The target is a lysozyme inhibitor LprI family protein from Pseudomonadota: MKSLVIAAVLTLATPLSYAASFDCQKASSSVEKAICSNPTLGKLDEALAENYRYMMASNIGDGARKDLRQTQRAWVAKRNKCADGACIEAAYRSRVDDVCDYPVISGIHPNCTSSDEIK

The starting nanobody, numbered sequentially like the target, is: QVQLQESGGGLVQPGGSLRLSCAASGRIPGAVSMSWFRQAPGKEREFVAVALWRRDRTFYADSVQGRFTVSRDDAKNTVYLQMNSLKPEDTAVYYCAILLLDPDGPRLYYWGQGTQVTVSS

Co-folded model of the target and the binder:
């Protein structure tokens, strides 16, 4: 009896854009799919998530944490209304740059990523 | 280096008003926020107000919301704190601080020397 040889499909490993704020395998909206398919947008999402985490871990005070959380929710809603990738990119670059502008009450201010570092 | 100088403090009766000024000497080309803090005797320094310049947004501690207003005069490199309806618990040394984005380095904080505000009971 000759064994059936299943031909292995060589799948080209296309680099998937990683998004740090959501799972790209579960992306359902056109905006989320655009982020996941564009490496630059994925890097911007990662930078924003990291900058946000740095600020939330810093001593910025409860009022500033509340404002940062509320404005991030509003920003996500605004980003999700973008019609194209250029709108999404502009939204990310602005937020990456300004999310770290809160004062710290004590300690050293986090060294946040600038959007200019992302090509 | 940036140096900050607060002014406008003094003695005021409850219900009164004061306007504090914070003047920056030197260039502040990378300023991204300017804030007010205060410290009462025997207490830790606490946040009062901030102007977030790139988002054109002001943000206040709950204890001063509706009574204090931050404004700025970019031509004079000066930020103001208008304090209305002052209470004895507002008695403190008031400090301004500036957060700069250094193009070659990290964000830097500079602090003023402080100005005394006393609200007599």
């Amino acid at each position: 009896m000759k064994s059936l040889v299943i031909a292995a499909v060589l799948t080209l490993a296309t680099p998937l854009s990683y998004a740090a704020s959501f799972d790209c395998q579960k992306a359902s909206s056109s905006v989320e799919k655009a982020i996941c398919s564009n490496p630059t947008l994925g890097k911007l999402d990662e930078a924003l998530a990291e900058n946000y985490r740095y600020m939330m871990a810093s001593n910025i005070g409860d009022g500033a944490r509340k404002d940062l959380r509320q404005t991030q929710r509003a920003w996500v809603a605004k980003r999700n209304k973008c019609a194209d990738g250029a709108c999404i990119e502009a939204a990310y670059r602005s937020r990456v740059d300004d999310v770290c502008d809160y004062p710290v009450i004590s300690g050293i201010h986090p060294n946040c990523t600038s959007s200019d570092e992302i090509k | 280096q940036v140096q900050l100088q607060e002014s406008g403090g003094g003695l005021v009766q409850p219900g009164g008003s004061l306007r504090l000024s914070c003047a920056a000497s030197g260039r502040i080309p990378g300023a991204v926020s300017m804030s007010w803090f205060r410290q009462a005797p025997g207490k830790e320094r606490e946040f009062v107000a901030v102007a977030l310049w790139r988002r054109d947004r002001t943000f206040y501690a709950d204890s001063v919301q509706g009574r204090f207003t931050v404004s700025r005069d970019d031509a004079k490199n000066t930020v103001y704190l208008q304090m209305n309806s002052l209470k004895p618990e507002d008695t403190a040394v008031y400090y301004c601080a500036i957060l700069l984005l250094d193009p070659d380095g990290p964000r830097l904080y500079y602090w003023g020397q402080g100005t005394q505000v006393t609200v007599s009971s």

All structures and effects on binding are computational predictions, not measurements.

The first variant carries V32N in CDR1, where the binder's valine rests against target Asp101. When V32N is modeled, the complex is strongly destabilized. No reliable binding pose emerges, and the starting sequence remains the working design. Although its neighbor is acidic, this position may need a nonpolar side chain.

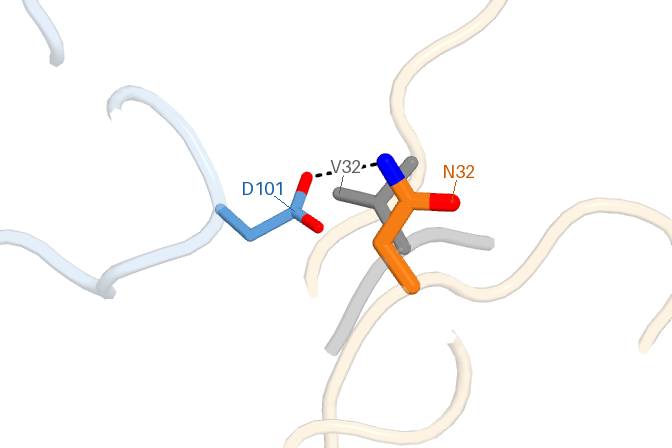
V32N is shown beside target Asp101, with the old side chain gray, the new one orange and the target residue blue. Dashes in these pictures mark polar contacts in a single prediction; the text follows the consensus of the predictions, so the two can differ.

L99P replaces a CDR3 leucine that contacts target Asp101 and His109. Following this substitution, the target is expected to be bound far worse than by the working design. The binder cannot be placed with confidence. Proline shortens the side chain and removes a backbone hydrogen-bond donor, which could distort the base of the loop.

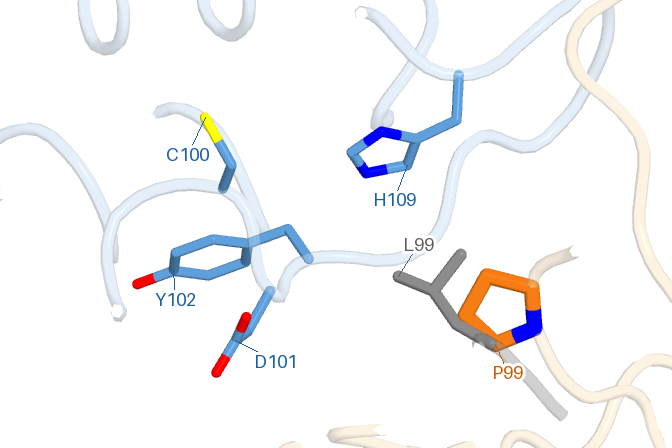
L99P is overlaid on the earlier pose, near target Asp101 and His109.

In CDR2, L52Y alters a leucine lying against target Asp101 and Tyr102. Due to L52Y, the predicted interaction is severely undermined. The pose is uncertain, but a plausible cause is that the rigid phenol ring does not fit the space leucine occupies.

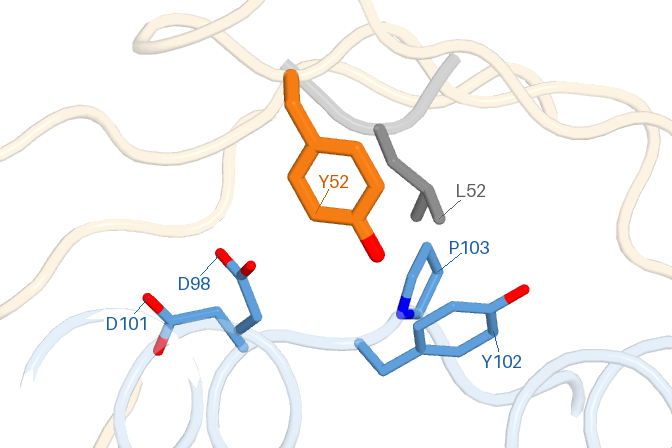
L52Y is shown with target Asp98, Asp101, Tyr102 and Pro103.

V50L lengthens a CDR2 side chain that meets target Pro103. Scoring V50L suggests much poorer binding, with no dependable arrangement of the two chains. Both residues are hydrophobic, so size or branching is the likely difficulty.

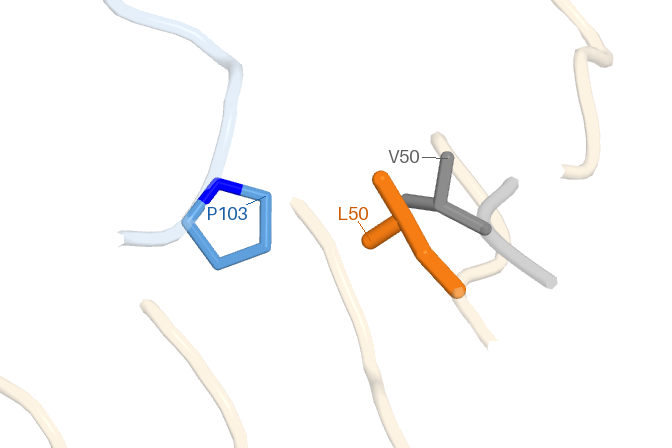
V50L is shown next to target Pro103.

W53V replaces a CDR2 tryptophan that has no persistent contact with the target. In the calculations, W53V appears to boost binding, and it enters the working design. Val53 also makes no steady contact, but binder Phe47 now reaches target Ile105, and binder Arg57 reaches target Thr71. The benefit is probably indirect, perhaps because the smaller residue lets CDR2 settle differently.

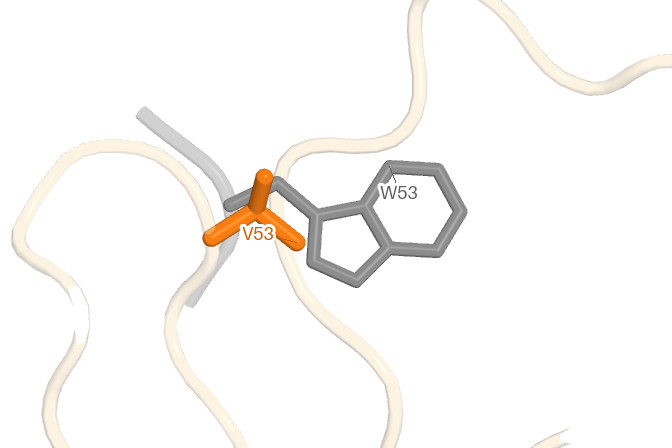
W53V is shown with no target residue near enough to draw.

L52I+F59S changes both the leucine beside target Asp101 and Tyr102 and a phenylalanine covering target Gly63, Ala64, Asp67 and Tyr102. This CDR2 pair is predicted to weaken binding greatly. No trustworthy pose results. Removing the aromatic ring from the target helix could be costly, as could altered branching at position 52, and the two effects cannot be separated.

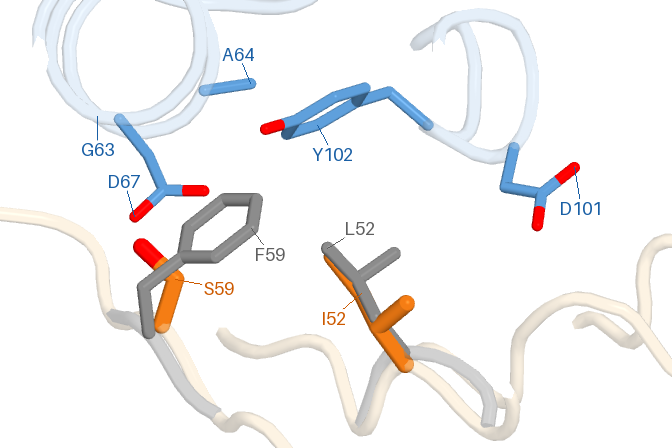
L52I+F59S is overlaid on the earlier pose, with target Gly63, Ala64, Asp67, Asp101 and Tyr102.

S33H replaces the CDR1 serine that hydrogen-bonds to the backbone of target Asp101. When S33H is modeled, the complex is markedly destabilized. Its geometry is unresolved, although an imidazole ring is probably too large for a site so close to the target main chain.

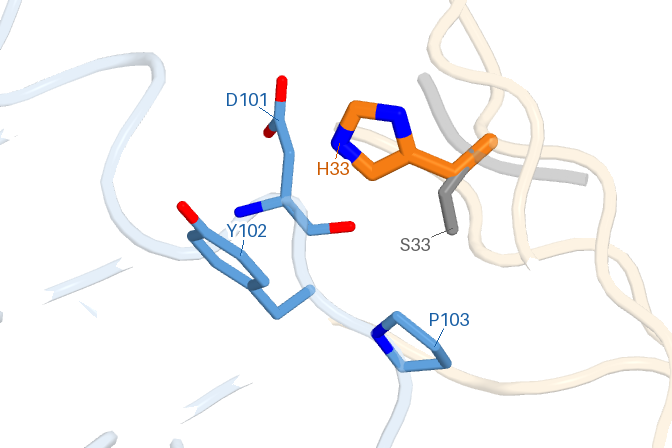
S33H is superimposed on the earlier pose, beside target Asp101, Tyr102 and Pro103.

S35L enlarges another CDR1 serine, which touches target Pro103. Following S35L, the target is predicted to be bound less well than by the working design. Leu35 keeps that contact, but binder Phe37 loses Pro103, binder Leu99 shifts from target Asp101 to Pro103, and binder Arg57 leaves target Thr71. The added bulk seems to disturb the packing around the proline.

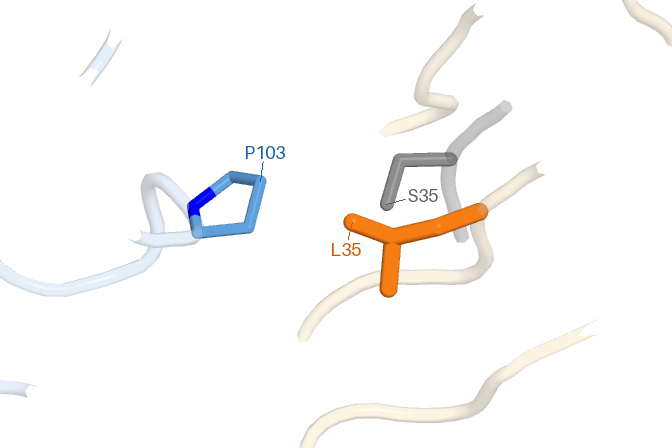
S35L is shown with target Pro103.

D104N+R107Y alters two CDR3 residues. Binder Asp104 has no lasting target contact, whereas Arg107 forms a salt bridge with target Asp101, hydrogen-bonds to the Asp97 backbone and lies against Cys100 and His109. Due to this pair, the computed interaction is reinforced, and both substitutions are carried forward. Tyr107 retains the packing and hydrogen-bonds to Asp101, while Asn104 remains unengaged. Binder Arg55 gains a hydrogen bond to target Ser94, and binder Ser35 loses target Pro103. A ring with a polar tip may suit this patch, though removing a negative charge at position 104 could also help.

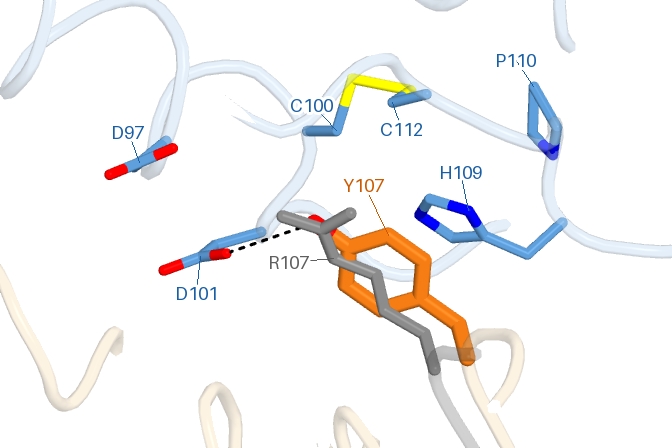
R107Y is shown among target Asp97, Cys100, Asp101 and His109.

V32T exchanges a methyl group for a hydroxyl on the CDR1 valine adjoining target Asp101. Scoring V32T suggests far poorer binding. Thr32 still touches Asp101, and binder Arg55 loses its bond to target Ser94, which hardly explains so large an effect. Together with V32N, the result points to a cost for polarity here, even when shape is preserved.

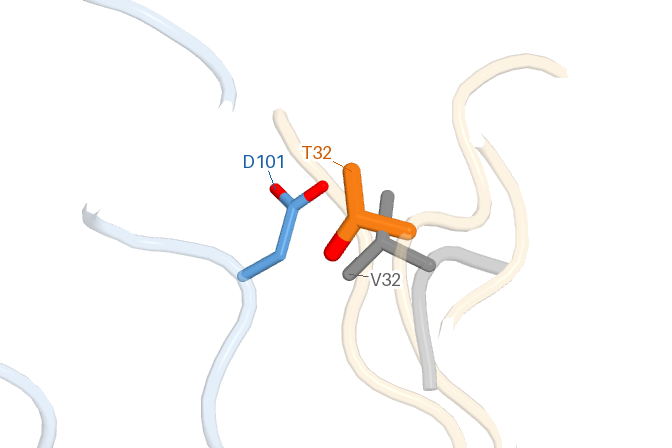
V32T is shown against target Asp101.

R57K+Y107W spans CDR2 and CDR3. Binder Arg57 pairs with target Asp67 and touches Thr71, while binder Tyr107 contacts target Cys100 and His109 and hydrogen-bonds to Asp101. In the calculations, the combination appears to compromise binding severely. Lys57 keeps only the salt bridge, and Trp107 extends its packing to target Cys112 but lacks the hydrogen bond. Binder Arg55 also trades target Ser94 and Asp98 for Asp67 and Tyr102. Either substitution could account for the decline.

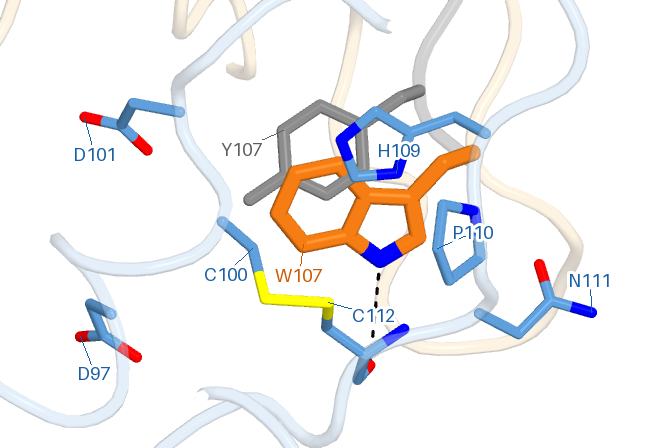
Y107W is shown with target Cys100, Asp101, His109 and Cys112.

P106T replaces a proline that only grazes target Asn111. This CDR3 substitution is predicted to strengthen binding, and it joins the working design. Thr106 has no stable target contact, so the contacts do not explain the gain. Releasing the proline's backbone constraint may help the loop position the adjacent Tyr107.

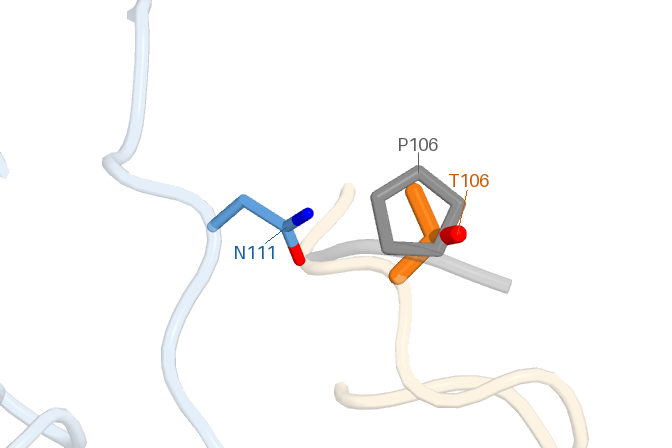
P106T is shown near target Asn111.

L101R places a charge at a CDR3 position that does not consistently touch the target. When L101R is modeled, the complex is greatly destabilized. Arg101 forms a hydrogen bond to target Ser114, but binder Arg45 and Arg57 lose target Ile105 and Thr71, respectively. The leucine may support the loop's conformation in a way that the new polar contact cannot replace.

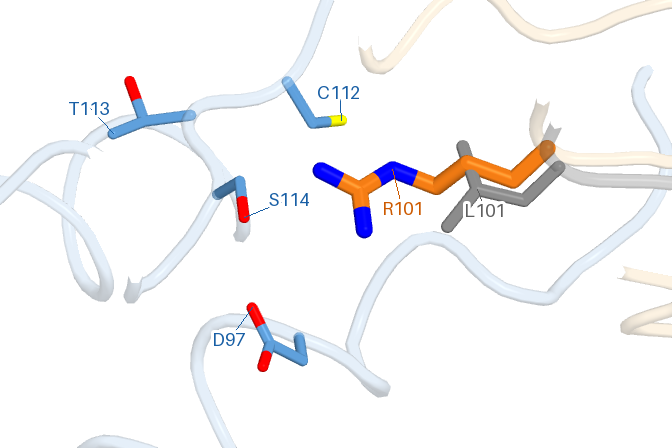
L101R is shown with target Asp97, Cys112, Thr113 and Ser114.

R57K is next made alone, at the CDR2 arginine that engages target Asp67 and Thr71. Following R57K, the target is expected to be bound much worse than by the working design. Lysine again preserves the salt bridge and loses Thr71. Positive charge therefore seems insufficient without arginine's reach and broad guanidinium group, and R57K could by itself explain the result for R57K+Y107W.

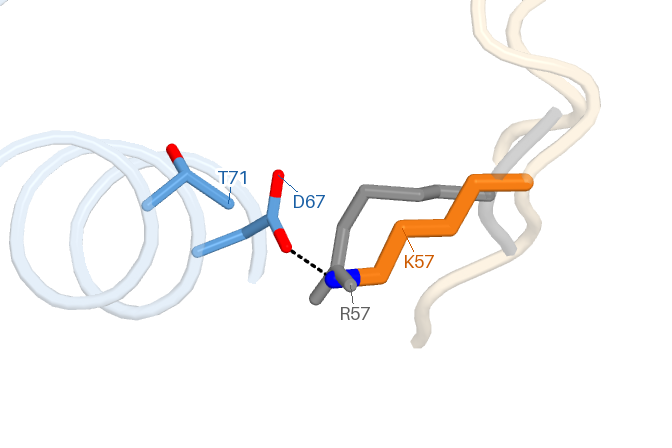
R57K is shown beside target Asp67 and Thr71.

S33N+V50W enlarges both the CDR1 serine bonded to the target Asp101 backbone and the CDR2 valine on target Pro103. Due to these substitutions, the predicted interaction is heavily undermined. Asn33 keeps the hydrogen bond and adds Pro103, and Trp50 touches target Tyr102 and Pro103. However, binder Arg45, Leu52 and Arg57 lose target Ile105, Tyr102 and Thr71, respectively. Crowding would agree with the S33H and V50L results, although neither substitution is isolated here.

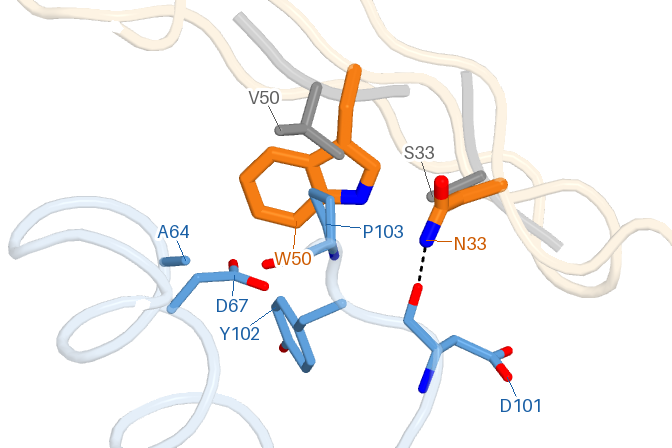
S33N+V50W is shown with target residues including Asp101, Tyr102 and Pro103.

G105Q+Y109W changes a glycine that brushes target Asn111 and a tyrosine that contacts target Pro103 and Gly107 while hydrogen-bonding to the Val104 backbone. This CDR3 pair is predicted to weaken binding sharply. Gln105 reaches target Ser114, Trp109 retains only Pro103, and binder Leu52 loses target Asp101. Loss of the tyrosine hydroxyl is a plausible cause, but loss of glycine's flexibility may contribute too.

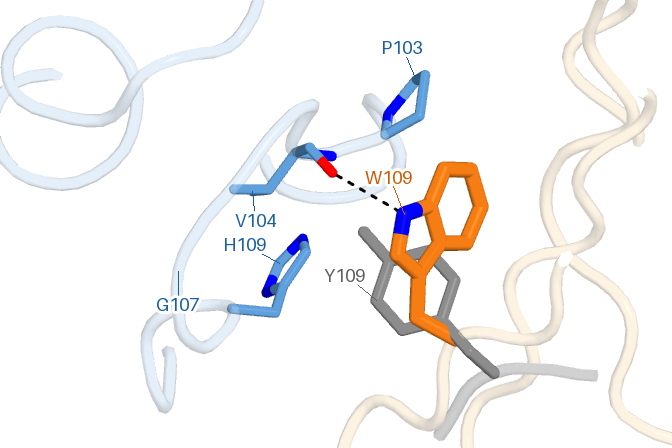
Y109W is shown with target Pro103, Val104, Gly107 and His109.

The best design carries W53V+D104N+P106T+R107Y and is predicted to bind far better than the starting nanobody, with moderate confidence in the modeled interface. Its sequence is: QVQLQESGGGLVQPGGSLRLSCAASGRIPGAVSMSWFRQAPGKEREFVAVALVRRDRTFYADSVQGRFTVSRDDAKNTVYLQMNSLKPEDTAVYYCAILLLDPNGTYLYYWGQGTQVTVSS

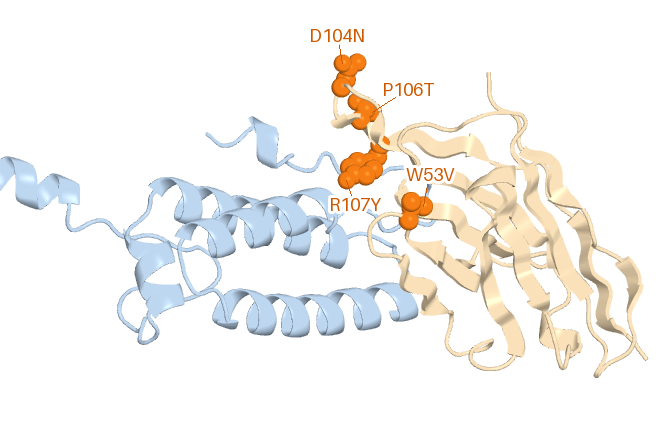
The final complex is shown with the target pale blue, the binder pale orange and the side chains that differ from the start as orange spheres.

The predictions favor a binder that fits closely around the target loop from Cys100 to His109. Near target Asp101, they favor nonpolar Val32, a small hydrogen-bonding Ser33, leucine at position 52 and a salt bridge from Arg54. Target Pro103 and Ile105 are met by compact Val50 and framework Phe37, Phe47 and Arg45, with position 35 kept small. In CDR3, Leu99 and Tyr107 cover target His109, and binder Tyr109 bonds to the target Val104 backbone. Along the target helices, binder Arg55 pairs with Asp98, binder Arg57 spans Asp67 and Thr71, and binder Phe59 lays its ring over Gly63 and Ala64.

The predictions disfavor polarity at binder position 32, added bulk at 33, 35, 50 or 52, lysine at 57, proline at 99 and arginine at 101. Replacing Phe59 or Tyr109 also looks risky, though that evidence comes only from paired substitutions. The computed gains come mostly from loop positions with little direct target contact, such as 53 and 106, while the close-fitting center is left intact.